# Mutating a minibinder against a polymerase nucleotidyl transferase domain

The target was a polymerase nucleotidyl transferase domain-containing protein from the TACK group.

Target sequence: MEKEIVEAFLKVYGDNLVSIVLFGSYARGDQRKDSDIDLLIVLDKIEDRYEVFKKFFEVEKILDLTVYKELRQKGYNPYVSPIFLDVEKATKFRPLYIDIVFDAKILYDKNDVMKNTFERVRKRLEELGAVRKKKGRIYYVILTKVKPGEVIKYE

Starting binder sequence: MQLLLHRNESGRYELQLGEGARVEIESEELARAVLRRMKAYAGDELLTFETPEGDRAYLIEFEDEDLARKLFAALAGMVKKAERKRRQ

All structures and outcomes described here were predicted by a structural model and have not been verified by measurement.

## 1. Ala40→Asp + Ala74→Trp

The binder mutant Ala40→Asp + Ala74→Trp scored about level with the starting design, which remained the reference. In binder helix 1, Ala40 had rested on target Pro82 and Phe84. Aspartate kept Pro82 and met Phe53 and Phe56, but lay near the like charge of target Glu60. In helix 2, tryptophan extended position 74's reach from target Tyr50 to Phe53 and Phe57. Elsewhere, binder Arg36, Tyr41 and Leu75 lost packing against target Ser81, Tyr50 and Phe53, respectively. The added aromatic contact may have offset these losses and the charge repulsion.

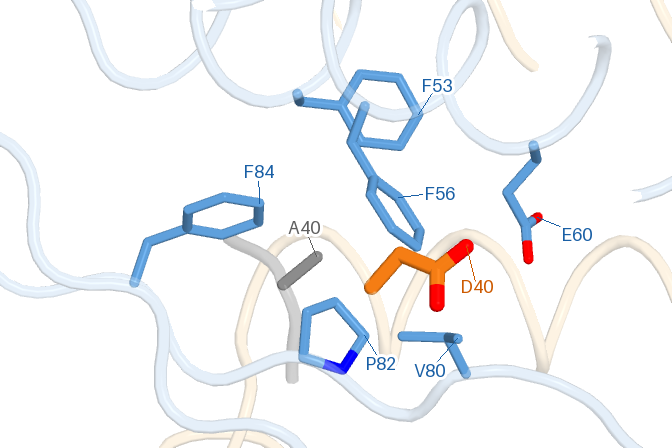
Ala40→Asp, with the old side chain in gray, the new one in orange, and target residues including Phe53, Phe56, Glu60 and Pro82 in blue. Dashes in these pictures mark polar contacts in a single prediction; the description keeps to bonds found in a majority of the models.

## 2. Ala74→Val

Ala74→Val increased predicted affinity, and this mutant became the reference. Alanine had touched target Tyr50, whereas valine lay against Phe57. Binder Arg36 gained packing with target Asp36, while the contacts of binder Ala40 with target Phe84 and binder Leu75 with target Phe53 fell away. A modestly larger hydrophobic side chain probably suited the aromatic face of the target helix.

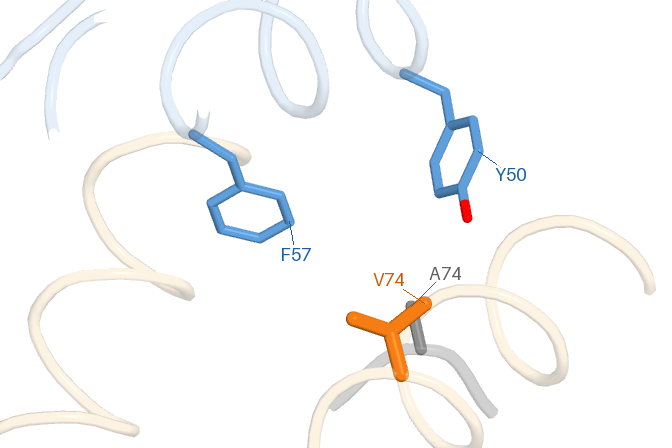
Ala74→Val beside target Tyr50 and Phe57.

## 3. Gly43→Leu

Gly43→Leu scored far below the reference. This binder loop glycine had only grazed Ile83 on a target strand. The mutant could not be placed reliably on the target, so no new contacts explained the drop. The loop may have needed glycine's small size or backbone freedom.

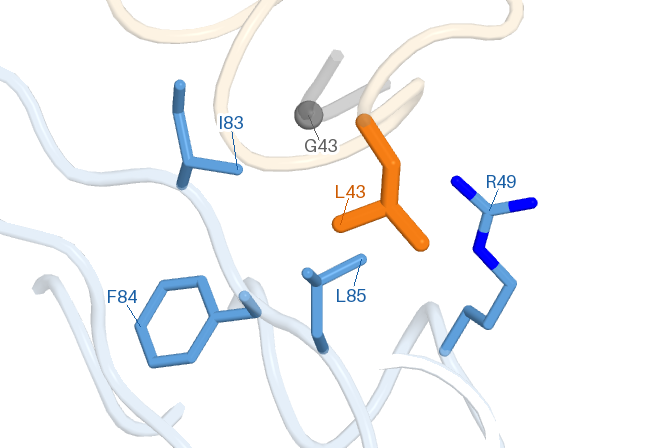
Gly43→Leu near target Arg49, Ile83, Phe84 and Leu85.

## 4. Arg36→Thr

Arg36→Thr was predicted to weaken binding greatly. From binder helix 1, arginine had formed a salt bridge with target Asp36 and lain against Tyr79 and Ser81. The mutant's position on the target was uncertain, but a short, neutral threonine presumably could replace neither the charge nor the reach.

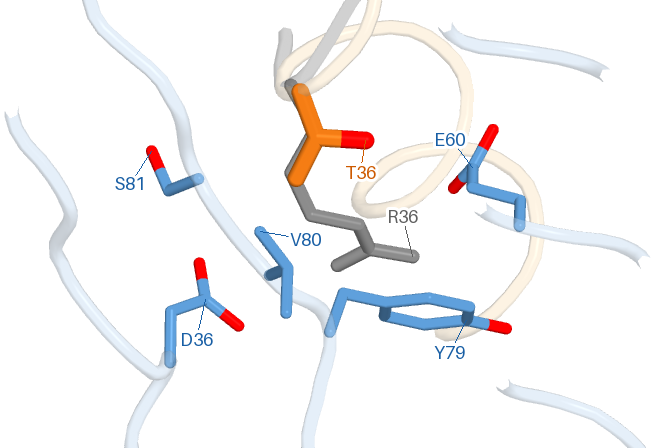
Binder Arg36→Thr with target Asp36, Tyr79 and Ser81.

## 5. Asp44→Tyr

Asp44→Tyr made a much poorer predicted binder. The aspartate, in a binder loop, had formed a salt bridge with target Arg94. No dependable complex emerged with tyrosine. Loss of the charge pair was a likely cause, though the bulky ring may also have fitted badly.

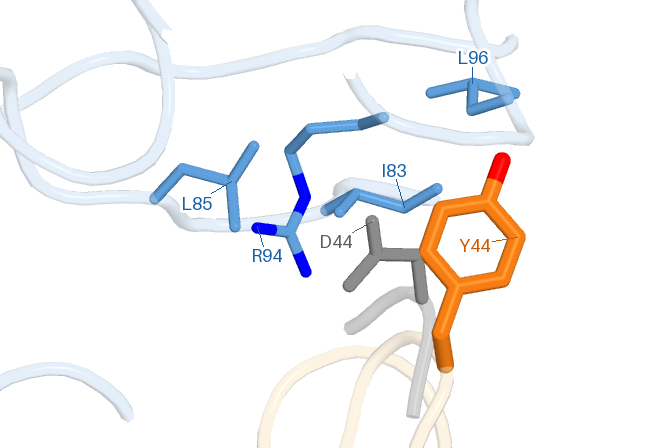
Asp44→Tyr near target Leu85, Arg94 and Leu96.

## 6. Arg37→Val

Predicted affinity decreased sharply with Arg37→Val. This arginine in binder helix 1 had done two jobs, lying against target Phe53 and Phe57 while forming a salt bridge with Glu60. The mutant's binding geometry was unresolved. Valine offered no polar partner for the glutamate and was probably too short to cover both rings.

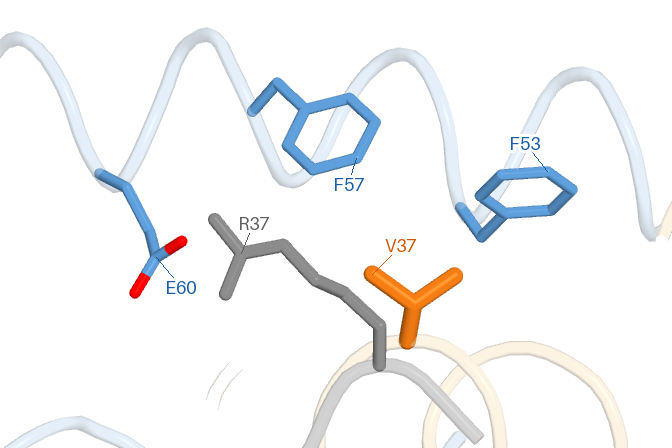
Arg37→Val with target Phe53, Phe57 and Glu60.

## 7. Arg37→Leu + Glu45→His

Arg37→Leu + Glu45→His also scored far below the reference. The mutations removed the charged groups behind two salt bridges, from binder Arg37 to target Glu60 and from binder loop residue Glu45 to target Arg49. Either loss could have mattered, and there was no trustworthy complex in which to inspect the replacements.

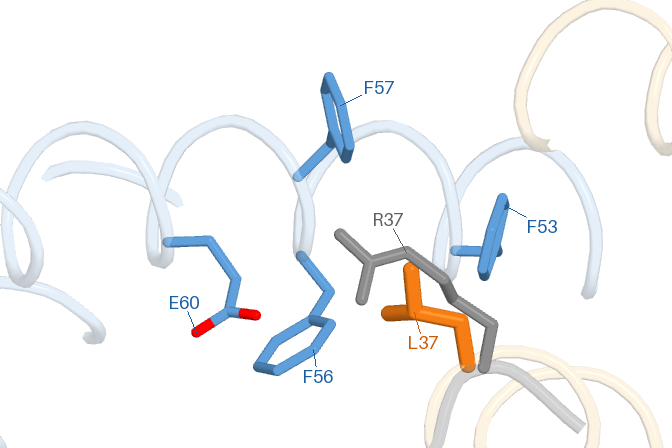
Arg37→Leu with target Phe53, Phe56, Phe57 and Glu60.

## 8. Ala40→Gly + Asp44→Asn

With Ala40→Gly + Asp44→Asn, predicted affinity was much lower. Binder Ala40 had sat against target Pro82, and binder Asp44 had paired with target Arg94. The mutant's contacts could not be established. Glycine removed a methyl group and may have loosened helix 1, while asparagine kept aspartate's approximate shape without its charge. The two effects were not separated.

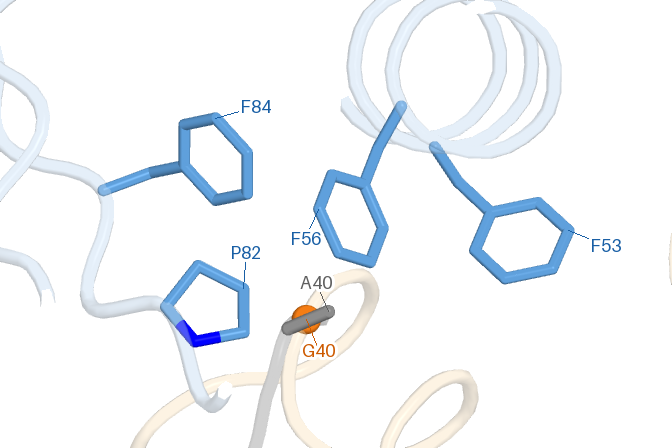
Ala40→Gly among target Phe53, Phe56, Pro82 and Phe84.

## 9. Arg32→Ser

Arg32→Ser gave a poorer predicted binder than the reference. In binder helix 1, arginine had reached a target loop, hydrogen bonding to the backbone of Asp34 and forming a salt bridge with Asp36. Serine made no lasting contact, which suggested that this acidic loop favored a long, positive side chain.

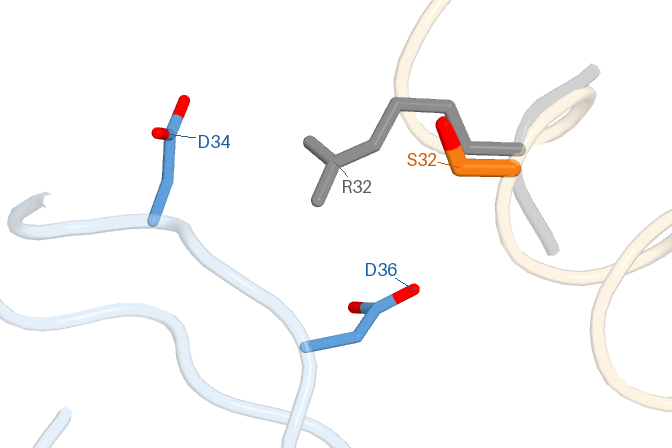
Arg32→Ser near target Asp34 and Asp36.

## 10. Glu26→Lys + Arg37→His

Glu26→Lys + Arg37→His scored far above the reference and replaced it, carrying Val74 along. Binder loop position 26 had no persistent target contact as either residue. His37 kept arginine's packing with target Phe53 and Phe57, and exchanged the Glu60 salt bridge for a hydrogen bond and close packing. A compact polar ring plausibly suited this junction of aromatic and acidic residues. However, neither mutation was tested alone, and the charge reversal at 26 could have acted through the binder's fold or longer-range electrostatics.

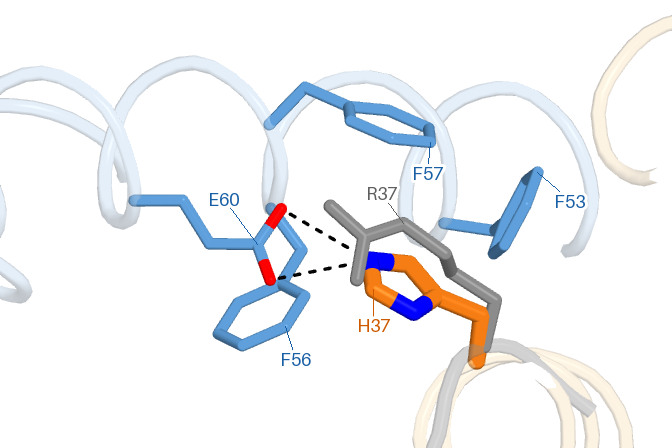
Arg37→His with target Phe53, Phe56, Phe57 and Glu60.

## 11. Lys70→Ile

Lys70→Ile lowered predicted affinity relative to the new reference. Both side chains touched target Tyr50 from binder helix 2, so the contacts did not explain the difference. Flexible, charged lysine may have suited the surroundings better than branched isoleucine.

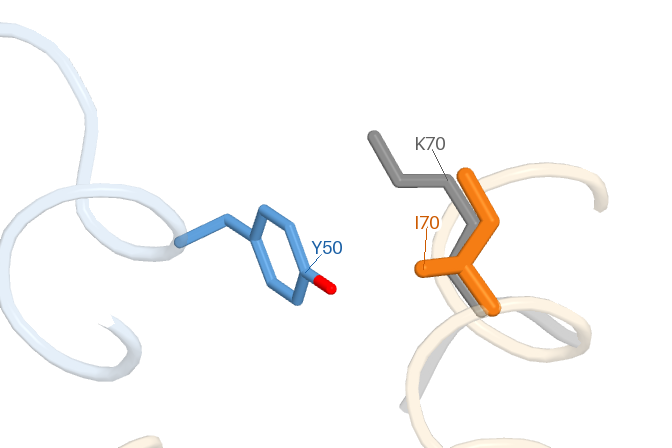
Lys70→Ile beside target Tyr50.

## 12. Gly43→Met + Leu71→Tyr

Gly43→Met + Leu71→Tyr was predicted to weaken binding substantially. Where the binder's loop glycine had only brushed target Ile83, methionine reached Ile46, Arg49 and Leu85. In binder helix 2, Tyr71 met target Phe53 as leucine had. Binder Ala40 regained target Phe84, but binder His37 lost its packing against target Glu60. The extra contacts thus brought no net benefit. As in mutant 3, replacing glycine may have strained the loop, although the tyrosine could also have been responsible.

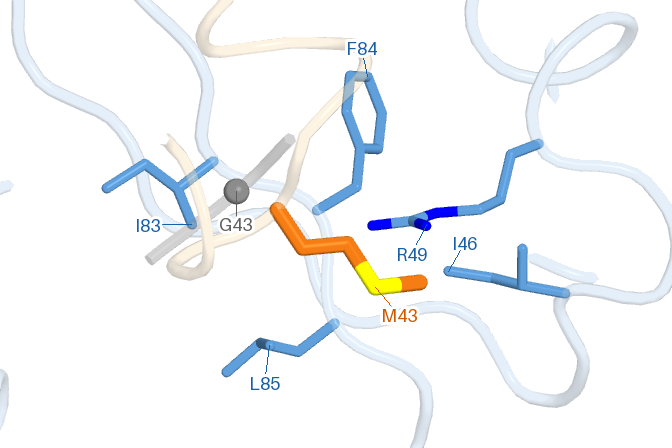
Gly43→Met near target Ile46, Arg49, Ile83 and Leu85.

## 13. His37→Leu + Leu75→Ser

The His37→Leu + Leu75→Ser mutant was a far poorer predicted binder. Leu37 still met target Phe53 and Phe57 but lost both the hydrogen bond and the packing with Glu60. In binder helix 2, Ser75 gave up leucine's marginal contact with target Phe53. Binder Ala40 gained that ring, while binder Tyr41 and Leu67 lost target Tyr50. Together with mutants 6 and 7, this suggested that hydrophobic packing alone was insufficient at 37, though Ser75 may have contributed.

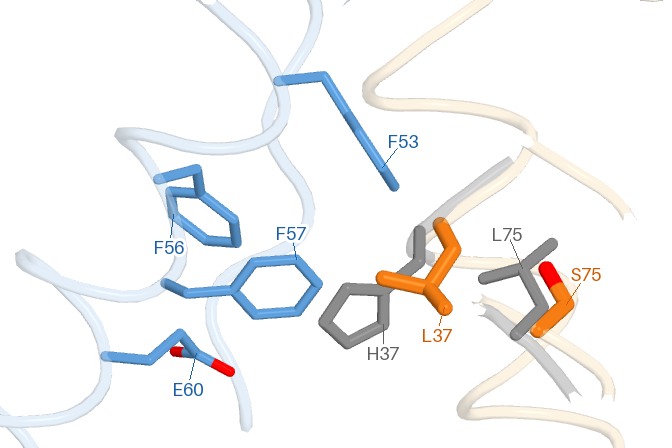
His37→Leu + Leu75→Ser with target Phe53, Phe56, Phe57 and Glu60.

## 14. Glu45→Lys

Glu45→Lys caused a large decrease in predicted affinity. The binder loop lost its salt bridge to target Arg49, and lysine found no stable partner, probably because the arginine repelled it. Binder Arg32 also lost its bonds to target Asp34 and Asp36, hinting that the disturbance spread across the interface.

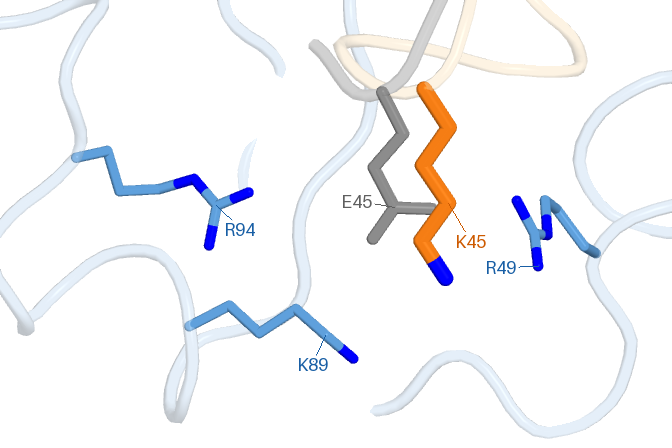
Glu45→Lys near target Arg49, Lys89 and Arg94.

## 15. Val74→Asn

Predicted affinity was far lower with Val74→Asn. In the current reference, valine touched both target Phe53 and Phe57, and asparagine did too. Binder Leu71 gained target Tyr50, while binder Arg32 lost its salt bridge to target Asp36. The penalty may have come partly from shielding a polar amide from water against rings that could not satisfy its hydrogen bonds.

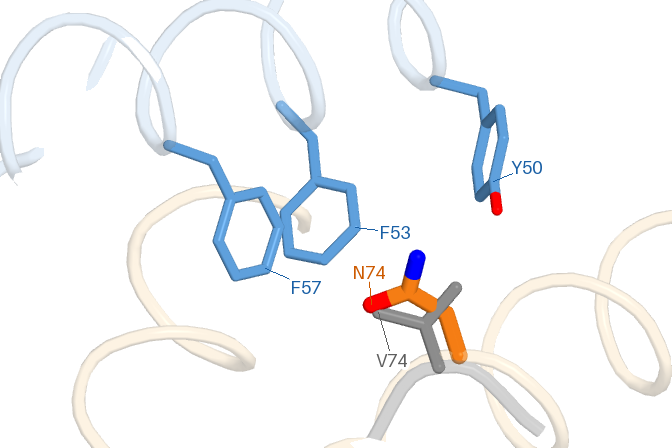
Val74→Asn beside target Tyr50, Phe53 and Phe57.

## The final design and what the target favored

The best design was mutant 10, which carried Glu26→Lys + Arg37→His + Ala74→Val. It scored far above the start, and its interface was predicted with confidence.

Final binder sequence: MQLLLHRNESGRYELQLGEGARVEIKSEELARAVLRHMKAYAGDELLTFETPEGDRAYLIEFEDEDLARKLFAVLAGMVKKAERKRRQ

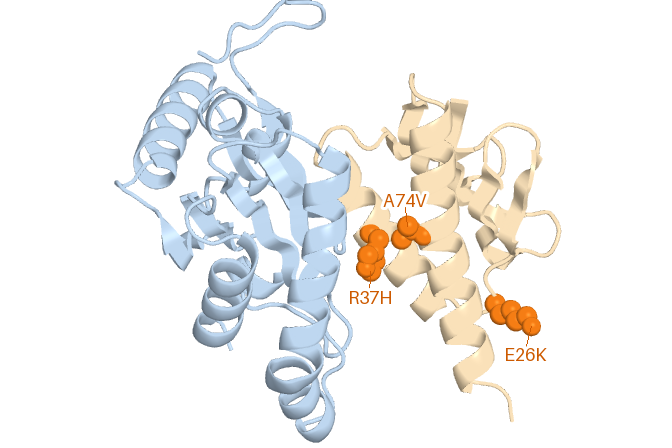
The whole final complex, with the target in pale blue, the binder in pale orange and the side chains that differ from the start as orange spheres.

The predictions favored a binder that covered the target's aromatic patch of Tyr50, Phe53 and Phe57, using His37 and Tyr41 from helix 1 and Leu67, Lys70, Leu71 and Val74 from helix 2. Binder position 74 did best with a compact hydrophobic side chain, and 37 with one that could both pack against the rings and bond to target Glu60. The binder's small Ala40 fitted against target Pro82, with a hydrogen bond between their backbones.

Around this core, the predictions favored complementary charges: binder Arg32 and Arg36 toward target Asp36, binder Asp44 toward target Arg94, and binder Glu45 toward target Arg49. They argued against removing or reversing those charges, and against a bulky replacement for binder Gly43, a purely aliphatic residue at 37, isoleucine at 70 or a polar amide at 74.